# Recognition of the hemocytin F5/8 type C domain by a minibinder

The target is the F5/8 type C domain of hemocytin from Bombyx mori.

Target sequence: CTEPLGLIGELPLENIQVSSNSEEKDYLSINGNRGWKPLYNTPGWVMFDFTGPRNITGILTKGGNDGWVTSYKVLYTSDFETFNPVIDKDGKEKIFPANFDGIVSVTNEFHPPIRARYLKVLPQKWNKNIELRIEPIGC

Starting binder sequence: SSYFEKVKKKSEKVLKKYQKKAKEVREEHRATSDPKEKERIRKRAEKYGKEVEKYTKKLDKALKKQNPEERKVLLEYLDQLSFVYAFFFQALK

Computed backbone of the complex, before any changes:
Amino acid sequence: CTEPLGLIGELPLENIQVSSNSEEKDYLSINGNRGWKPLYNTPGWVMFDFTGPRNITGILTKGGNDGWVTSYKVLYTSDFETFNPVIDKDGKEKIFPANFDGIVSVTNEFHPPIRARYLKVLPQKWNKNIELRIEPIGC
Amino acid sequence: SSYFEKVKKKSEKVLKKYQKKAKEVREEHRATSDPKEKERIRKRAEKYGKEVEKYTKKLDKALKKQNPEERKVLLEYLDQLSFVYAFFFQALK
Repeated sequence: CTEPLGLIGELPLENIQVSSNSEEKDYLSINGNRGWKPLYNTPGWVMFDFTGPRNITGILTKGGNDGWVTSYKVLYTSDFETFNPVIDKDGKEKIFPANFDGIVSVTNEFHPPIRARYLKVLPQKWNKNIELRIEPIGC
Repeated sequence: SSYFEKVKKKSEKVLKKYQKKAKEVREEHRATSDPKEKERIRKRAEKYGKEVEKYTKKLDKALKKQNPEERKVLLEYLDQLSFVYAFFFQALK
């Protein structure tokens, strides 16, 4: 259960929503040489609509030339009504460590896996600016 | 400033309008099992999404003319409008 679920996994661009700068959503692809940059660092987010529930086991991220995300949080839902945060062992919203530079990928795993249709990823901290390449992982 | 207050008031009005329409189309979509009616409701939701997008482009231009404190306020409206936009295109499929 480690298949690409995002742009590499051939999710259509129209199934991805972003907080701003929708014209450059294709830069979210892990295989590109730059990342997507929102027009504003706050708010900044990406949401994936997998069209039906998927087993989501992780998220792979990269940064870019003009910045990188150093931490993010994750919300998920299947009904687009109640968005659930990913929770740490203490019952608090989990903050995932992300990238350390604009080049090297970082993968975060969900234990246990999430089963949801919608996955929303919200950068919390960044170096310079939010610049993000991202691929959810699962089946 | 007078311009900021005008943009803020308009943004609030637009947000409330489309939040209401989002609730209405969701209720209407849930209330029918007829696939043709569901598709008609989904198409209407997409039309509302395009209307939200049109306003968010105007709001984006207005943000460039605000000082940092005013911009922060308007960005909260932008975030909420972007979420409503996502609802209109994704939630009723």

Nothing here is measured in a laboratory: the structures are computed, and the effect of each change is judged from the predicted interface.

## The binder's C-terminal end and helical face

The first trial changes A to W at position 91, in the binder's C-terminal loop. The variant is predicted to bind the target far worse than the starting design. Binder A91 rests against target F80, whereas with tryptophan the binder cannot be placed on the target with any confidence. A likely reading is that an indole ring does not fit where a methyl group sits. The starting design remains the template, the best design so far and the basis for the next trial.

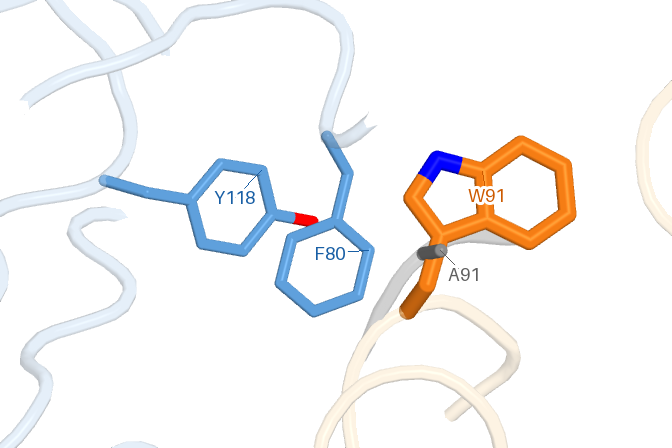
A to W at binder position 91, with the old side chain in gray, the new one in orange, and target F80 and Y118 in blue. Each close-up shows one of several predicted models, with close polar atoms joined by dashes; the discussion ignores those that don't recur across predictions.

The second trial combines D to L at position 60, L to T at position 75 and A to I at position 86. By the model's reckoning, this variant is a far weaker binder than the template. In the template, D60 on helix 2 hydrogen-bonds to target Y40. On helix 3, L75 lies against target Y40 and P43, and A86 against target Q17. The variant has no reliable bound arrangement to compare with these. A lost hydrogen bond, a smaller nonpolar surface and crowding by a branched side chain are all plausible causes, but the trial cannot separate them. None of the changes is kept.

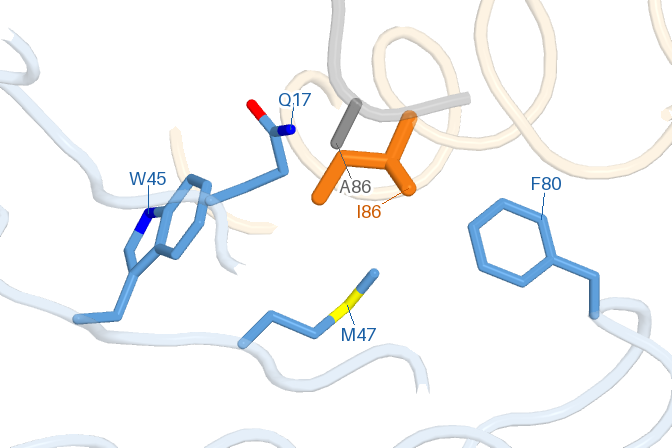
A to I at binder position 86, with target Q17, W45, M47 and F80.

The third trial makes R to K at position 30, L to I at position 63 and F to E at position 83. With these changes, the binder ends up binding better in the prediction. K30 on helix 1 keeps the salt bridge to target E81, and I63 on helix 2 stays against target Y40. The chemistry shifts most on helix 3, where binder F83, which touches the target's F80 and F83, gives way to a glutamate that pairs with target K120. Trading aromatic packing for a complementary charge may explain the gain, although that change is not tested alone. All three enter the template.

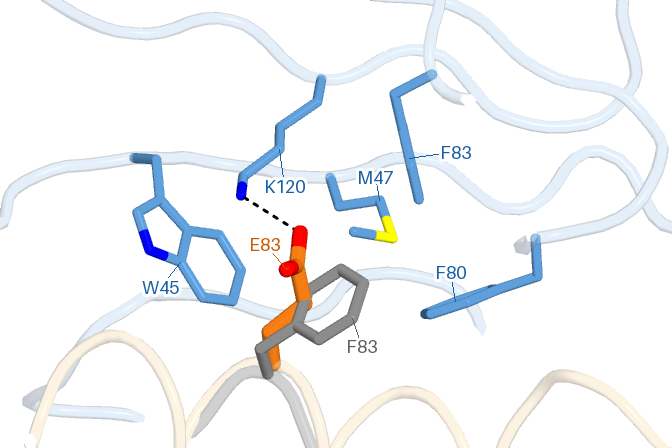
F to E at binder position 83, with target W45, M47, F80, F83 and K120.

## The surface around target Q17

The fourth trial changes Q to I at position 90, at the end of helix 3. This variant is expected to bind the target worse than the template. Binder Q90 hydrogen-bonds to the backbone of target E14 and lies against Q17 and D49, while its own backbone bonds to target R117 and Y118. Isoleucine adds packing with target M47, F80 and Y118, but gives up the bonds to E14 and R117. Binder K93 picks up a hydrogen bond and a salt bridge with target E14, apparently without making up the difference. The site seems to value glutamine's polar links above extra nonpolar contact, and Q90 stays.

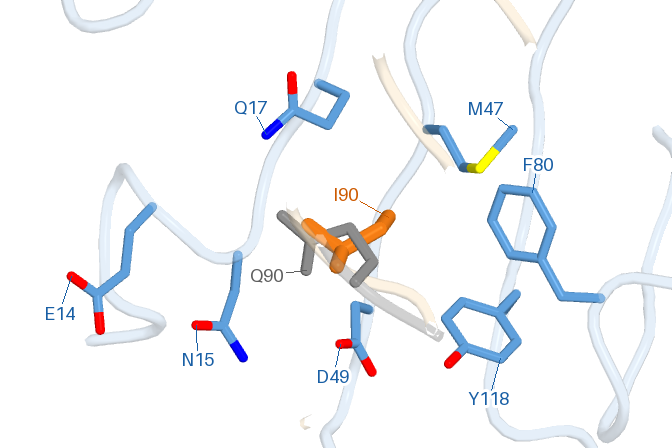
Q to I at binder position 90, with target E14, N15, Q17, M47, D49, F80 and Y118.

The fifth trial changes Y to K at position 85, also on helix 3. The model rates the variant a stronger binder than the template. The tyrosine leans on target Q17, while the lysine only grazes Q17, V18 and S22. New packing appears nearby, with binder F89 meeting target Q17 and binder Q90 meeting target N15. The benefit may therefore come from removing a bulky ring and letting the end of the helix settle, more than from any contact of the lysine itself. K85 is carried forward.

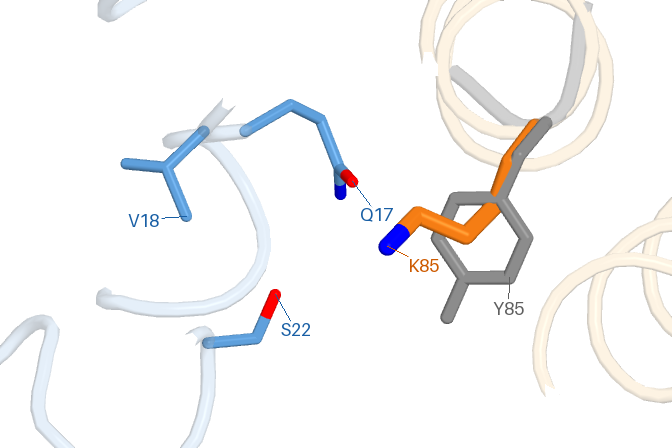
Y to K at binder position 85, with target Q17, V18 and S22.

The sixth trial changes A to F at the neighbouring position 86. Here the binder ends up with weaker predicted binding. Alanine touches only target Q17, while phenylalanine spreads over target N15, I16, Q17, M47, D49 and F80. At the other end of the interface, binder D60 loses its hydrogen bonds and packing with target Y40 and moves against L39, and binder R71 and L75 gain contact with target Y40 and T42, respectively. Such distant shifts suggest that the ring makes room for itself by displacing the binder, so that more local contact gives a poorer overall fit. The template keeps A86.

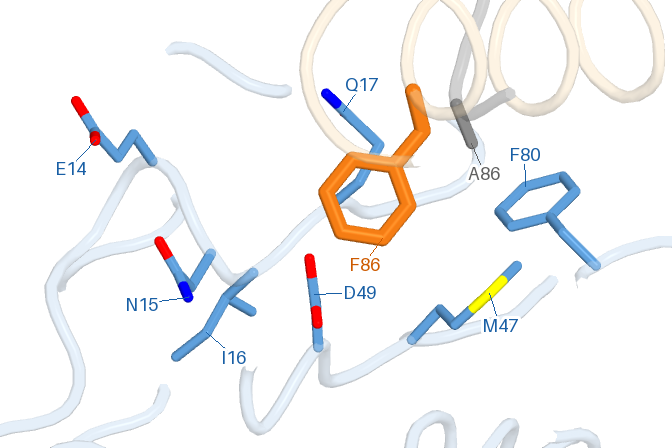
A to F at binder position 86, with target E14, N15, I16, Q17, M47, D49 and F80.

## Polar contacts from helix 2 to the binder's tail

The seventh trial changes D to E at position 60. The variant is predicted to bind the target slightly better than the template. The aspartate hydrogen-bonds to target Y40 and sits against it. Glutamate, with the same charge and one more methylene group, instead bonds to the backbone of target N21 and lies along S20 and L39. Binder I63 and K64 also meet target L39, and binder R71 forms a hydrogen bond to target Y40, while binder L78 leaves that ring. The longer reach seems to exchange one set of contacts for a marginally better one. E60 joins the template.

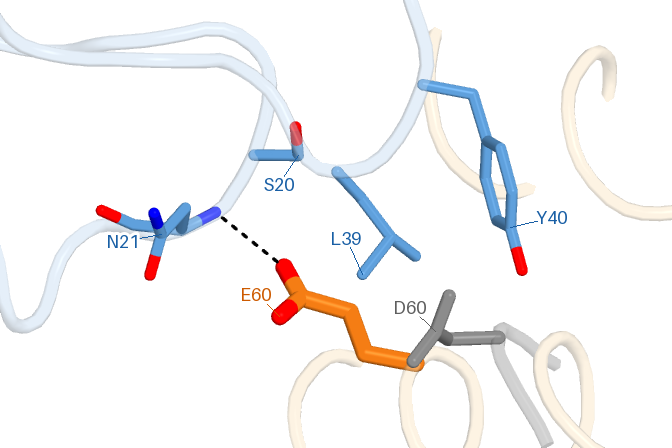
D to E at binder position 60, with target S20, N21, L39 and Y40.

The eighth trial changes K to T at position 93, the binder's C-terminal residue. As modelled, the variant is about as good a binder as the template. The lysine hydrogen-bonds to target N15, forms a salt bridge with target D49 and uses its backbone to bond to target R117. Threonine retains the backbone bond and adds a side-chain bond to R117, but lets go of N15 and D49. Gains and losses elsewhere are mixed, and include loss of the hydrogen bond from binder R71 to target Y40. The chain end appears to accept alternative polar arrangements. The template retains K93.

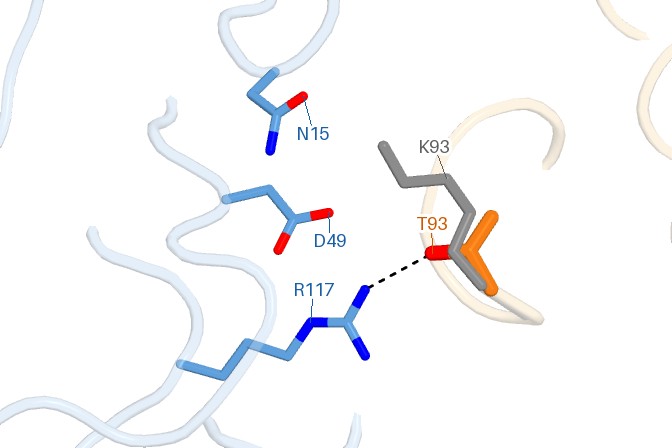
K to T at binder position 93, with target N15, D49 and R117.

The ninth trial alters helix 3 with S to T at position 82, K to H at position 85 and F to I at position 87. The binder ends up binding far worse, according to the prediction. Like the serine, T82 bonds to the backbone of target S19 and touches S19 and W45. H85 hydrogen-bonds to target Q17, whereas K85 in the current template bonds to target S22. I87 still meets target F80. Elsewhere, binder R26, E60 and Q90 lose their packing with target E81, S20 and Q17, respectively. These modest differences do not readily explain so large a drop. Threonine and isoleucine branch close to the backbone and may sit poorly in this helix, but no single change can be blamed. All are set aside.

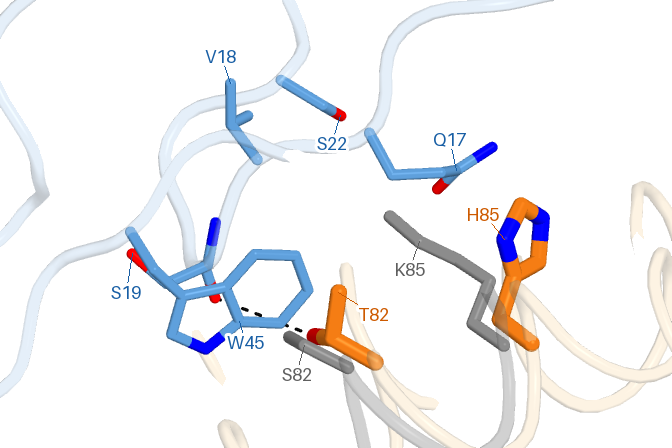
S to T at binder position 82 and K to H at position 85, with target Q17, V18, S19, S22 and W45.

## The target loops bearing Y40, W45, F80 and E81

The tenth trial changes R to Y at position 26, on helix 1. The variant is computed to bind the target worse than the template. Binder R26 forms a salt bridge with target E81 and hydrogen-bonds to the backbone of target D79 and F80. Tyrosine touches E81 and hydrogen-bonds to it, but supplies neither the charge nor the bonds to the backbone. Binder K30 also loses its salt bridge to E81, and binder R71 and K93 lose hydrogen bonds to target Y40 and N15. The cost could lie in this wider disturbance, which leaves E81 without a charged partner on the binder. R26 stays.

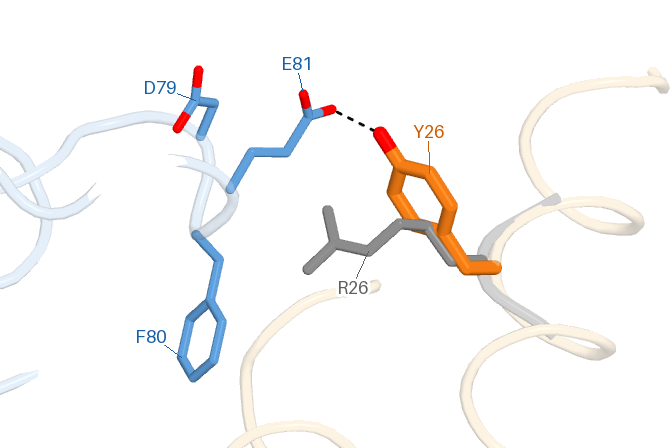
R to Y at binder position 26, with target D79, F80 and E81.

The eleventh trial changes D to E at position 79, on the binder's helix 3. By the model's reckoning, the variant binds about as well as the template. Both acids hydrogen-bond to target W45, with the aspartate resting on target P43 and the glutamate on W45 itself. Binder E60 slips off target S20, and binder I63 and K64 off target L39, while K64 finds target Y40 and binder L75 finds L39. The preserved bond to the tryptophan may be why either length serves. The template is unchanged.

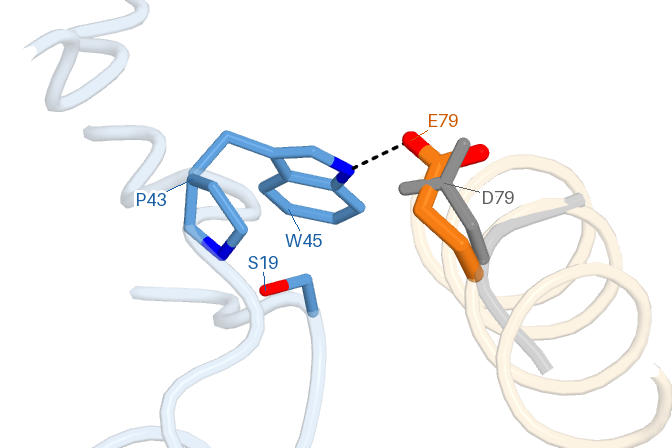
D to E at binder position 79, with target S19, P43 and W45.

The twelfth trial changes A to G at position 91. Predicted binding ends up about where it was. Without the methyl group that rests on target F80, glycine only brushes F80 and Y118. Some hydrogen bonds elsewhere lapse, including that of binder R71 to target Y40, and binder Q90 exchanges its bond to target E14 for one to D49. Taken with the tryptophan variant, this suggests that smallness matters more here than the contact alanine makes. A91 is retained.

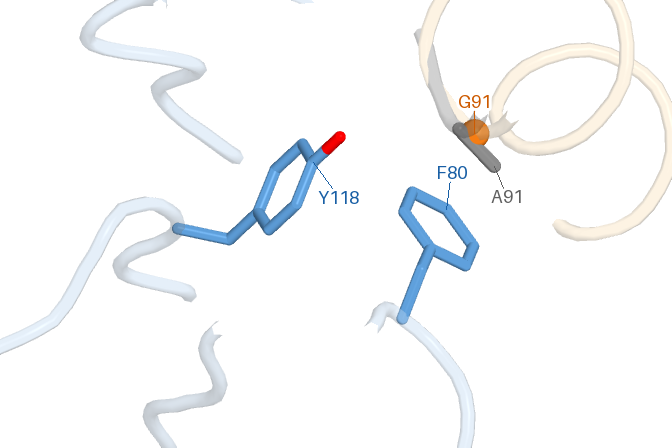
A to G at binder position 91, with target F80 and Y118.

The thirteenth trial changes R to K at position 71, early in helix 3. The variant is predicted to bind the target worse than the template. Arginine both lies against target Y40 and hydrogen-bonds to it, while lysine keeps only the packing. Binder E60 also loses contact with target S20, and binder I63 and K64 with target L39. Yet each of these losses also occurs in a variant that holds level, so the contacts do not fully explain the result. The flat guanidinium group may suit the tyrosine ring better than lysine's amine does. R71 remains.

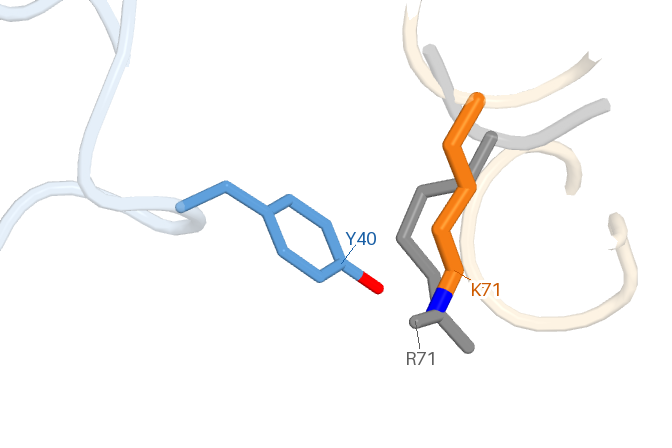
R to K at binder position 71, with target Y40.

The fourteenth trial changes R to H at position 26. The model finds this variant about as good a binder as the template. Histidine simply rests on target E81, without arginine's salt bridge or its bonds to the backbone of target D79 and F80. Those interactions thus appear dispensable, and their loss alone is unlikely to explain the tyrosine result. One difference is that the smaller histidine leaves binder K30 paired with E81. The template keeps R26.

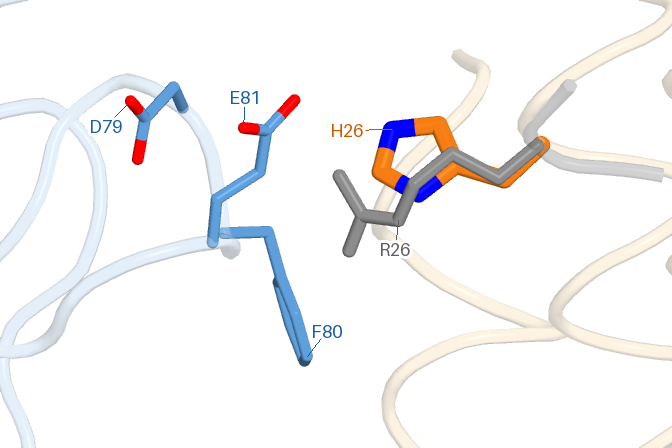
R to H at binder position 26, with target D79, F80 and E81.

## The whole interface

The best design overall comes from the seventh trial. It carries K30, E60, I63, E83 and K85, has a confidently modelled interface, and is predicted to bind far better than the starting design.

Final binder sequence: SSYFEKVKKKSEKVLKKYQKKAKEVREEHKATSDPKEKERIRKRAEKYGKEVEKYTKKLEKAIKKQNPEERKVLLEYLDQLSEVKAFFFQALK

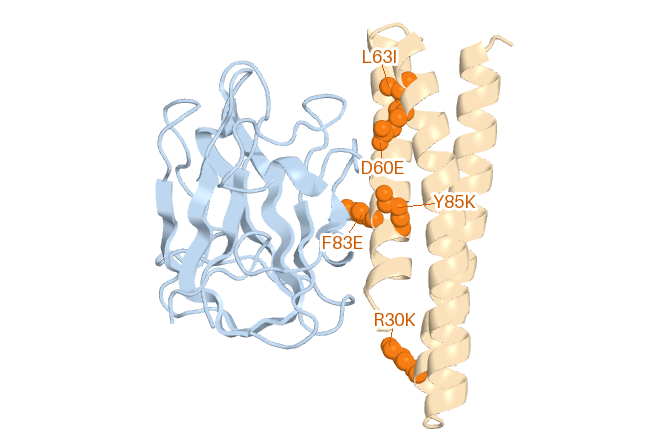
The final complex, with the target in pale blue, the binder in pale orange and the side chains that differ from the start as orange spheres.

The predictions favor a binder whose helix 3 carries most of the interface and meets the target's polar groups with polar side chains. That means arginine at 71 against target Y40, either acid at 79 for target W45, and glutamine at 90 beside target E14 and Q17. Glutamate at 83, facing target K120, is supported only as part of a combined change. Lysine is favored over tyrosine at 85, and small residues suit 86 and 91.

On helix 2, glutamate at 60 has a slight predicted edge over aspartate, with an aliphatic residue at 63 covering target L39 and Y40. Helix 1 seems best kept with a positive partner for target E81, as at position 30, while position 26 accepts arginine or histidine. The tail tolerates lysine or threonine at 93.

The predictions disfavor large aromatic rings at binder positions 86 and 91, tyrosine at 26, isoleucine at 90 and lysine at 71. They also strongly disfavor L60 with T75 and I86, and T82 with H85 and I87, although the share of each change in those combinations is unknown.